# Reading a nanobody interface, replacement by replacement

The binder covers a patch of beta strands on the target, bordered by a helix and nearby loops. The target is an iron-sulfur cluster assembly accessory protein from Candidatus Methanollivieraceae, possibly one domain of it, and the binder is a 114-residue nanobody.

Target sequence: MVTVTNRAADEIKKILEEEGKEDRLLRIYLAEVDYNGPRYALKLEKGISEDDVKVERNGIGVVFERSLEIELKESQIDYIDDSCGSGFAVRDQNVGGCGYNCGSCGRC

Starting binder: QVQLVESGGGLVQAEGSLRLSCLVSGDDAMLAELGWYRQAPGKQREFVARINILQPPQYADSVRGRFTISKDNSKKTLYLQMGSLQPEDTAVYYCRLNDGRSYWGQGTQVTVSS

The two are predicted to dock like this:
């Protein structure tokens, strides 16, 4: 099932407190699909529907559409802090890729 | 209901600057992924820049270092600061909100003359 790293959980809790949005959930959603495959993105969301799956990971409520459950079962939410910038990423541990450690790019 | 209204386009000389604005309406719309896309005559719409509260800004390689995406949550406005403009940047620029579904504005024309 989807995982949330300790670092990502800590940073999400900070954002929720700073934005005054402690009642929000972390939604994973399919932002785009192209010939390179799916790109998943994150947002803070208030409600859920009957079409959603909600799980708790590292003290963070995570939600996503039930239709994505299979695709996301090996996904990890991590926090990236390198020379290209800071932010969260959704990684599919089964597919692999360059990932968040592209520190030589100089620009993200 | 999400609504997106672009403004700030126009005619500018090469090496000039423009700032595009996109007024975003809808509950929690500023918490979603917001971005700019553009479509030049005879070409497919292409990604320019995107931003959200959880991820660092991302840019297409062709605009990195020249364009800056930003937003003002209190004004519910997404911005694209465009510098060092070239004729190749000529296009209709579209604001996008992506929350799992895509919402698009009507576009604003940017024309860069040599």
């Amino acid at each position: 099932m989807v995982t949330v790293t300790n670092r990502a959980a800590d940073e999400i809790k900070k954002i929720l407190e700073e934005e005054g949005k402690e009642d929000r959930l972390l939604r994973i959603y399919l932002a785009e699909v192209d010939y390179n495959g799916p790109r998943y993105a994150l947002k803070l969301e208030k409600g859920i529907s009957e079409d959603d799956v909600k799980v708790e990971r590292n003290g963070i409520g995570v939600v996503f559409e039930r239709s994505l459950e299979i695709e996301l079962k090996e996904s990890q939410i991590d926090y990236i802090d390198d020379s290209c910038g800071s932010g969260f990423a959704v990684r599919d541990q089964n597919v692999g890729g360059c990932g968040y450690n592209c520190g030589s790019c100089g620009r993200c | 209901q999400v609504q997106l209204v672009e403004s700030g386009g126009g005619l500018v000389q090469a090496e000039g600057s423009l700032r595009l604005s996109c007024l975003v309406s809808g509950d929690d719309a500023m918490l979603a992924e917001l971005g700019w896309y553009r479509q030049a005559p005879g070409k497919q719409r292409e990604f320019v820049a995107r931003i959200n509260i959880l991820q660092p800004p991302q840019y297409a390689d062709s605009v990195r270092g020249r364009f800056t995406i930003s937003k003002d949550n209190s004004k519910k406005t997404l911005y694209l600061q465009m510098g060092s403009l070239q004729p190749e940047d000529t296009a209709v620029y579209y604001c996008r909100l992506n929350d799992g579904r895509s919402y698009w504005g009507q576009g604003t024309q940017v024309t860069v003359s040599s």

All structures and outcomes here are computed predictions, not measurements. Numbering runs sequentially along each chain, without an antibody scheme. Every replacement is in the binder, and each trial is built on and compared with the template, the best design so far.

## Trial 1: L31Y + R96P

L31 in CDR1 rests against target K21. R96 in CDR3 forms a salt bridge with target E32, close to the like-charged target R39. If the binder carried L31Y + R96P, would its predicted binding get stronger?

Result: No, it is predicted to stay about the same, and the template stands. Y31 hydrogen-bonds to target E19 and lies against target K21 and L44, while P96 has no steady contact. Elsewhere, binder N52 gains a hydrogen bond, and binder Y37 and Q55 lose theirs. Gains and losses may cancel.

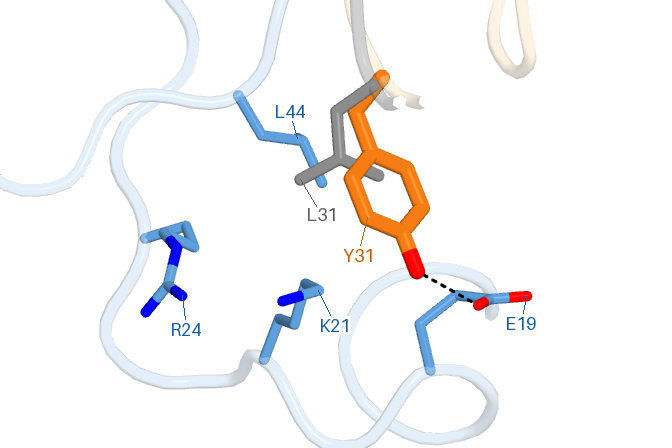
L31Y near target E19, K21, R24 and L44, with the old side chain gray, the new one orange and the target blue. In every panel, a dashed line is a polar contact in that particular model; only those that persist from model to model count as bonds in the text.

## Trial 2: Y59D

Y59 in CDR2 has no steady contact with the target. Does Y59D affect modelled binding?

Result: It doesn't appear to, so the template stays. D59 also finds no lasting partner, which probably explains why so different a side chain is tolerated.

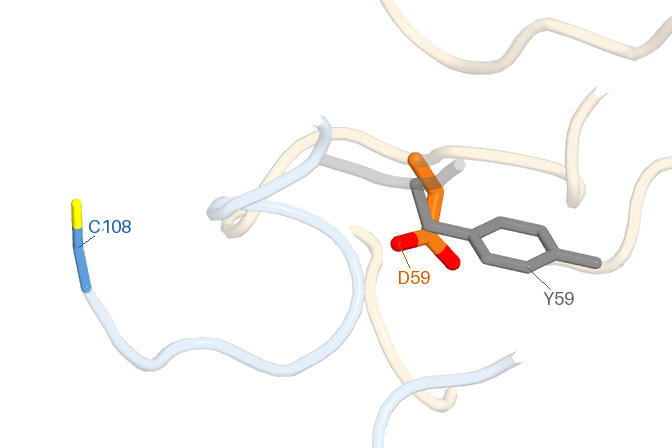
Y59D with target C108.

## Trial 3: E33D

E33 in CDR1 forms a salt bridge with target R39. What is the expected binding outcome of E33D?

Result: Probably diminished binding, and the replacement is dropped. The variant cannot be placed reliably on the target. Aspartate keeps the charge but is one carbon shorter, so reach may matter here.

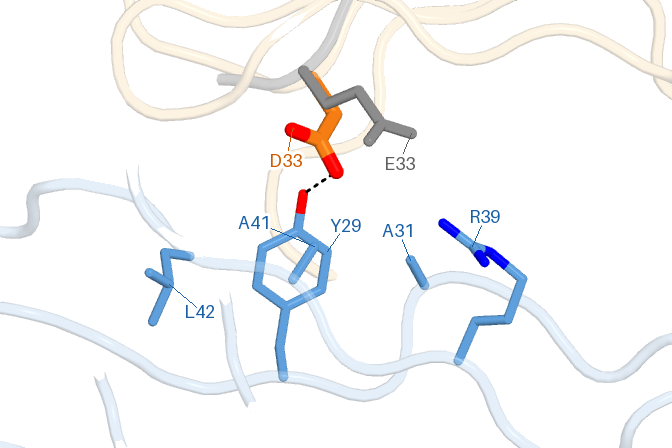
E33D beside target Y29, A31, R39, A41 and L42.

## Trial 4: N98Y

N98 in CDR3 hydrogen-bonds through its backbone to target Y29. It also lies against target A31 and hydrogen-bonds to that residue's backbone. Does N98Y weaken predicted binding?

Result: Yes, predicted binding falls, and N98 stays. No dependable bound structure emerges. An aromatic ring may be too bulky so close to the target strand.

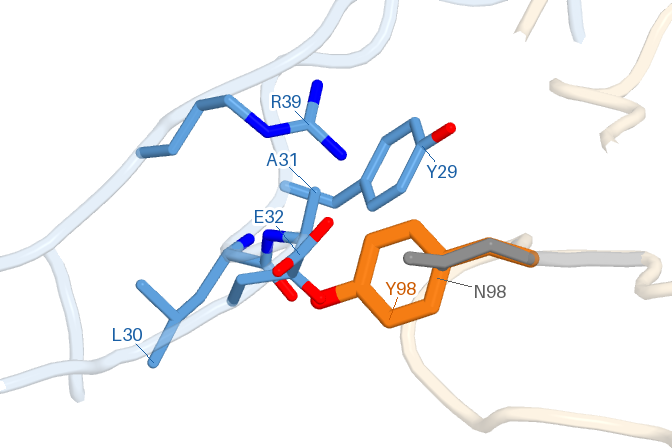
N98Y, laid onto the earlier design's pose, with target Y29, L30, A31, E32 and R39.

## Trial 5: Y59K + N98D

Binder Y59 lacks a steady partner, while N98 engages target Y29 and A31. Does Y59K + N98D raise, lower or preserve predicted binding?

Result: It roughly preserves predicted binding, and neither replacement is kept. K59 grazes target C108, and D98 only brushes target Y29 and A31. Binder Q55 shifts its hydrogen bond from the backbone of target F88 to that of L42, and binder D99 stops resting on target K43. Aspartate's similarity in size to asparagine may make it tolerable, though the pairing obscures its own effect.

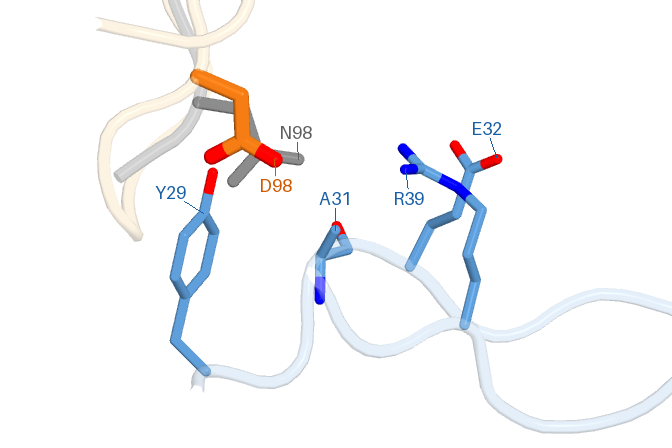
N98D near target Y29, A31, E32 and R39.

## Trial 6: D28E + R50G

D28 in CDR1 forms a salt bridge with target R24. R50 in CDR2 forms one with target E32 and lies against target R39, despite their shared charge. With D28E + R50G, would modelled binding get stronger?

Result: No, modelled binding weakens instead, and both are dropped. The variant's position on the target is uncertain. Removing the whole arginine side chain is a plausible cause, but the longer acid at 28 could also contribute.

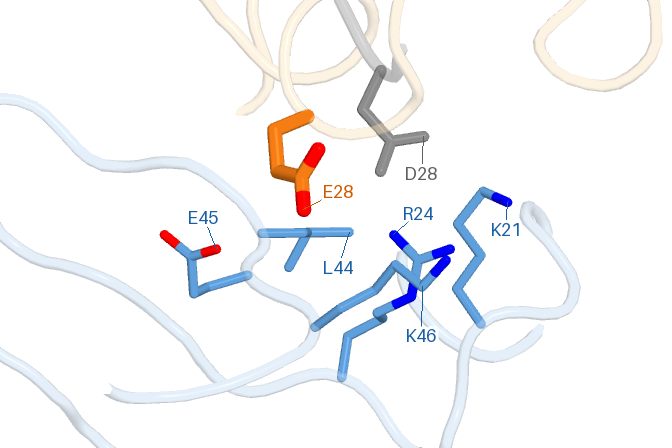
D28E with target K21, R24, L44, E45 and K46.

## Trial 7: L31P

Binder L31 leans on target K21. Does L31P affect predicted binding?

Result: It doesn't appear to, and the template is unchanged. P31 makes no steady contact, and binder I53 loses touch with target E19. The leucine's contact seems to contribute little.

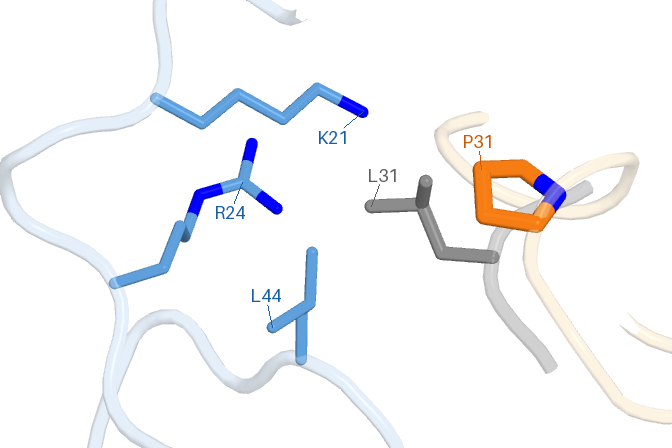
L31P near target K21, R24 and L44.

## Trial 8: N98R

Binder N98 sits against target A31 and hydrogen-bonds with it and with target Y29. What is the expected binding outcome of N98R?

Result: Probably diminished binding, so arginine is not kept. The modelled complex is unreliable. Like tyrosine, arginine is much larger than asparagine, which again suggests limited room.

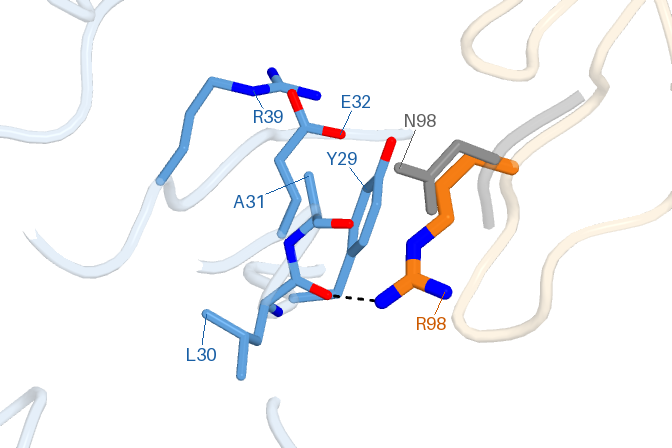
N98R beside target Y29, L30, A31, E32 and R39.

## Trial 9: E33R

Binder E33 pairs with the positive charge of target R39. Does E33R weaken predicted binding?

Result: Yes, the predicted loss is large, and E33 stays. No trustworthy binding arrangement is found. Reversing the charge probably turns attraction into repulsion, which would explain why this fares worse than merely shortening the acid.

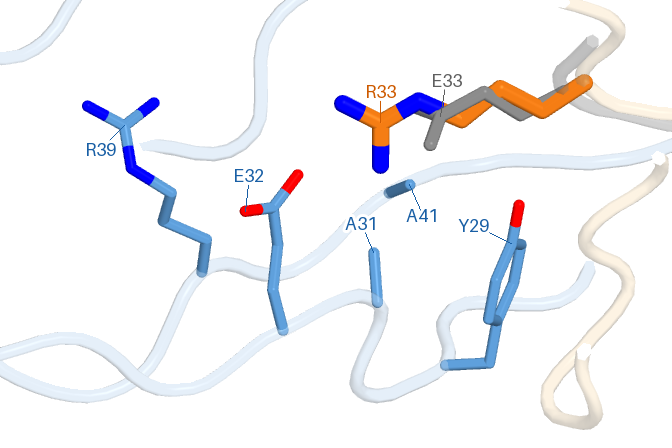
E33R with target Y29, A31, E32, R39 and A41.

## Trial 10: L54V

L54 in CDR2 nestles against target L42, K43 and F88, with a backbone-to-backbone hydrogen bond to F88. Does L54V raise, lower or preserve modelled binding?

Result: It lowers modelled binding and is set aside. The variant has no well-defined placement. Valine is shorter and branches next to the backbone, so it may fill this largely hydrophobic site poorly.

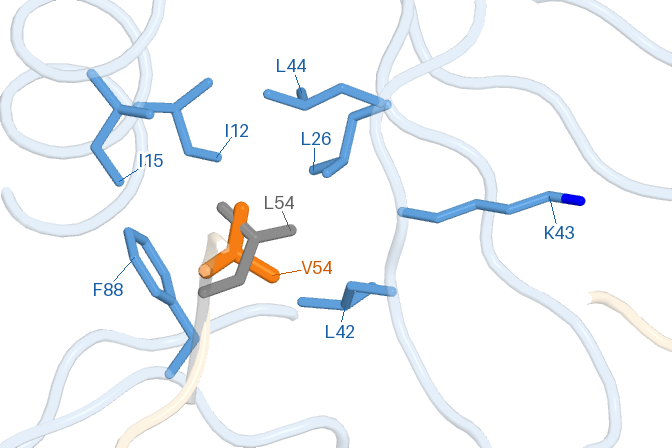
L54V among target I12, I15, L26, L42, K43, L44 and F88.

## Trial 11: L31D

Binder L31 offers target K21 only a nonpolar contact. If the binder carried L31D, would its predicted binding get stronger?

Result: Yes, it is predicted to get stronger, and this design becomes the template. D31 forms a salt bridge with target K21, although binder I53 loses contact with target E19. Complementing the lysine's charge probably offers something that leucine, tyrosine and proline cannot.

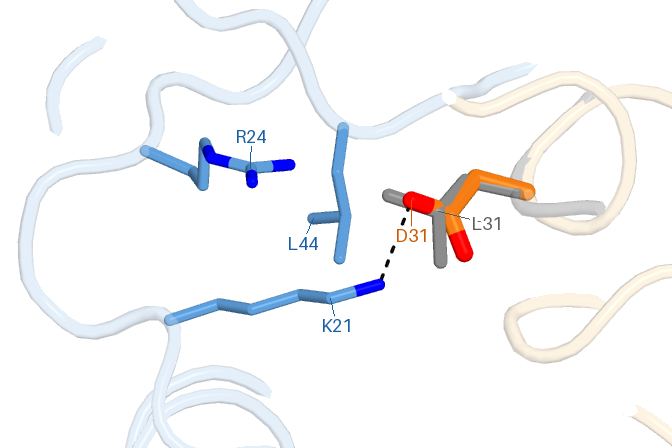
L31D near target K21, R24 and L44.

## Trial 12: I53R + Q58R

In CDR2, I53 now only skims target I15 and L44, and Q58 has no steady partner. Does I53R + Q58R affect predicted binding?

Result: It seems to: predicted binding improves, and both replacements join D31 in the template. R53 forms a salt bridge with E19 on the target helix, R58 makes no steady contact, and binder Q55 settles against target L42. Binder D31 and R50 lose their salt bridges to target K21 and E32 respectively, and binder D99 loses its hydrogen bond to target K43. The new charge pair may outweigh these losses, but neither arginine is tested alone.

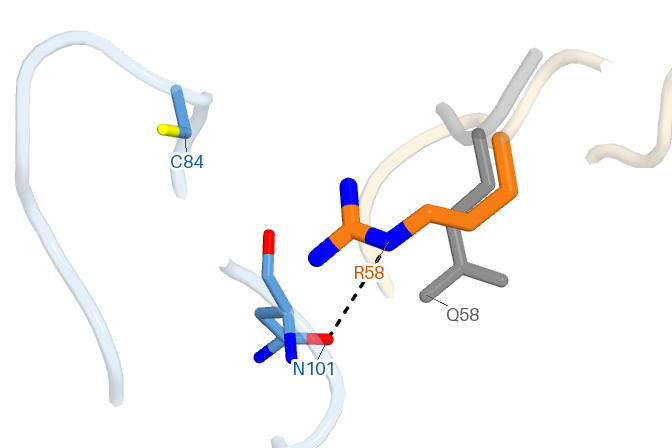
Q58R with target C84 and N101.

## Trial 13: G100L

G100 in CDR3 makes only glancing contact with target Y29 and L30. What is the expected binding outcome of G100L?

Result: Probably greatly diminished binding, so glycine stays. The variant cannot be positioned with confidence. There may be no room for a large side chain, or the loop may need a backbone shape that favors glycine.

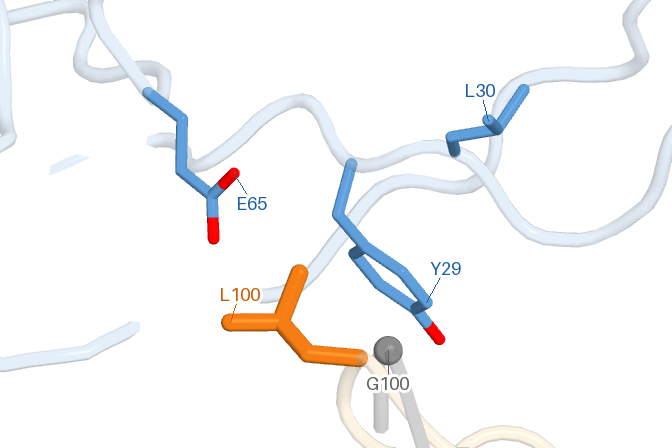
G100L, laid onto the earlier design's pose, with target Y29, L30 and E65.

## Trial 14: N98H

Binder N98 still hydrogen-bonds to target Y29 and A31. Does N98H weaken modelled binding?

Result: Yes, modelled binding declines, and the template stands. H98 keeps those hydrogen bonds and rests on both residues, while binder D99 regains its bond to target K43. The contacts do not explain the decline, though it fits the pattern of larger side chains faring poorly here.

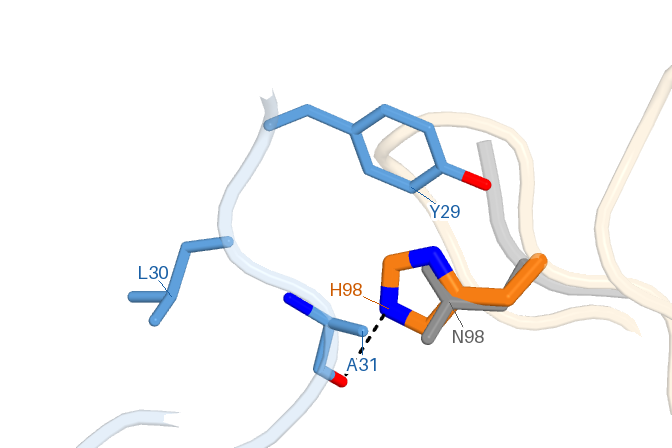
N98H beside target Y29, L30 and A31.

## Trial 15: L54I + G100I

Binder L54 sits against target L42, K43, L44 and F88, with its backbone bonded to F88. Binder G100 lightly brushes target Y29 and L30. Does L54I + G100I raise, lower or preserve predicted binding?

Result: It lowers predicted binding sharply, and both are discarded. No reliable complex emerges. Isoleucine branches near the backbone, as valine does at 54, and adds bulk, as leucine does at 100. Either or both could be responsible.

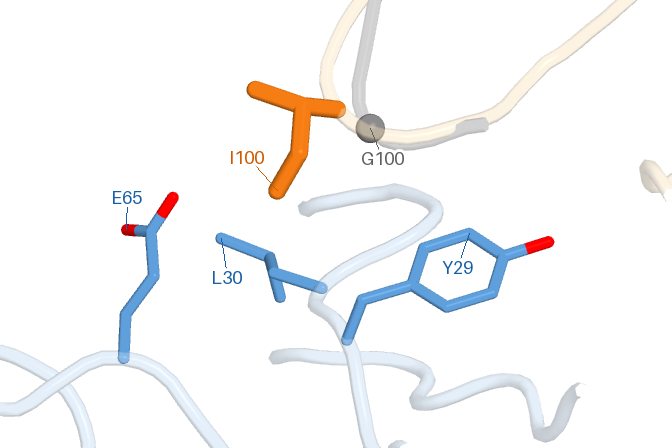
G100I, laid onto the earlier design's pose, with target Y29, L30 and E65.

## Trial 16: P56N + Y59N

P56 in CDR2 lies against target S86 and G87, and binder Y59 just grazes target S104. With P56N + Y59N, would predicted binding get stronger?

Result: No, it is predicted to stay about the same, and neither is adopted. N56 rests on target G85 and S86 and hydrogen-bonds to the S86 backbone, while N59 has no steady contact. One modest contact seems to substitute for another.

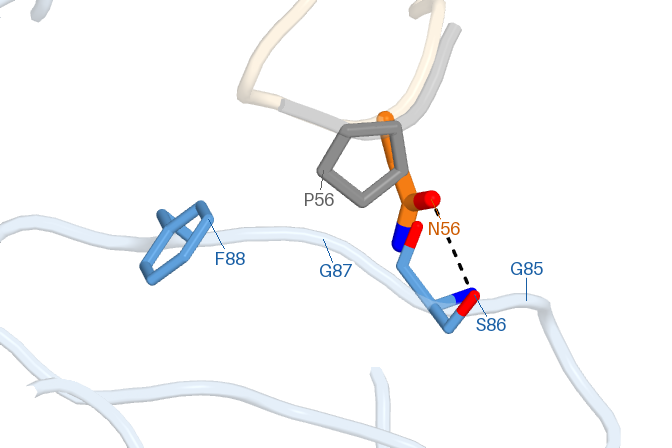
P56N with target G85, S86, G87 and F88.

## Trial 17: P57I

P57 in CDR2 has no lasting contact with the target. Does P57I affect modelled binding?

Result: It seems to: modelled binding improves, and I57 enters the template. Isoleucine makes no steady contact either, so contacts do not explain the gain. Removing proline's backbone constraint might let CDR2 settle more favorably.

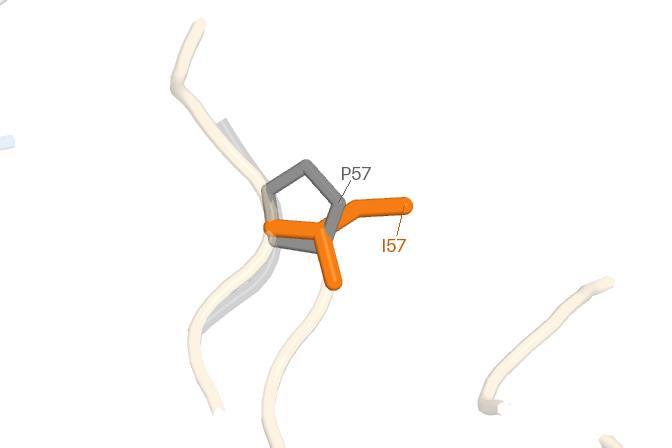
P57I, with no target residue close enough to be drawn.

## The best design

The best design carries L31D + I53R + P57I + Q58R. It is predicted to bind far better than the starting nanobody, and its interface is modelled with confidence.

Final binder: QVQLVESGGGLVQAEGSLRLSCLVSGDDAMDAELGWYRQAPGKQREFVARINRLQPIRYADSVRGRFTISKDNSKKTLYLQMGSLQPEDTAVYYCRLNDGRSYWGQGTQVTVSS

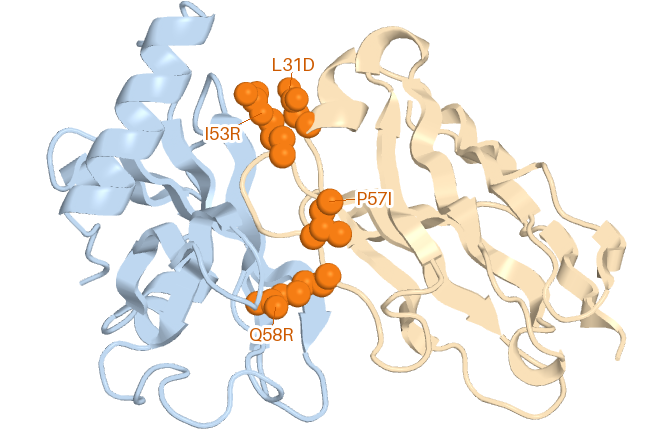
The whole final complex, with the target pale blue, the binder pale orange and side chains that differ from the start as orange spheres.

## What this target wants

The predictions favor an interface built largely around CDR2. Binder L54 sits against target L42, K43 and F88, apparently best served by leucine's reach and shape. Binder N52, L54 and Q55 hydrogen-bond to the target backbone at L42 or F88, and P56 covers target S86 and G87.

They also favor matched charges. Binder position 33 needs glutamate facing target R39. Arginine at 53 pairs with target E19, though it arrives together with R58. Aspartate helps at 31, but its salt bridge to target K21 does not persist. Target E32 is held by binder Y37 and R96, although losing both contacts is tolerated alongside L31Y. Binder R50 rests on target R39 and is prudent to keep.

In CDR3, the predictions favor a compact polar residue at 98, against target Y29 and A31, and glycine at 100. Away from direct contact, isoleucine is preferred to proline at 57, and position 59 appears permissive.

The replacements to avoid, on these predictions, are a shorter acid or a positive charge at 33, branching next to the backbone at 54, and added bulk at 98 or 100.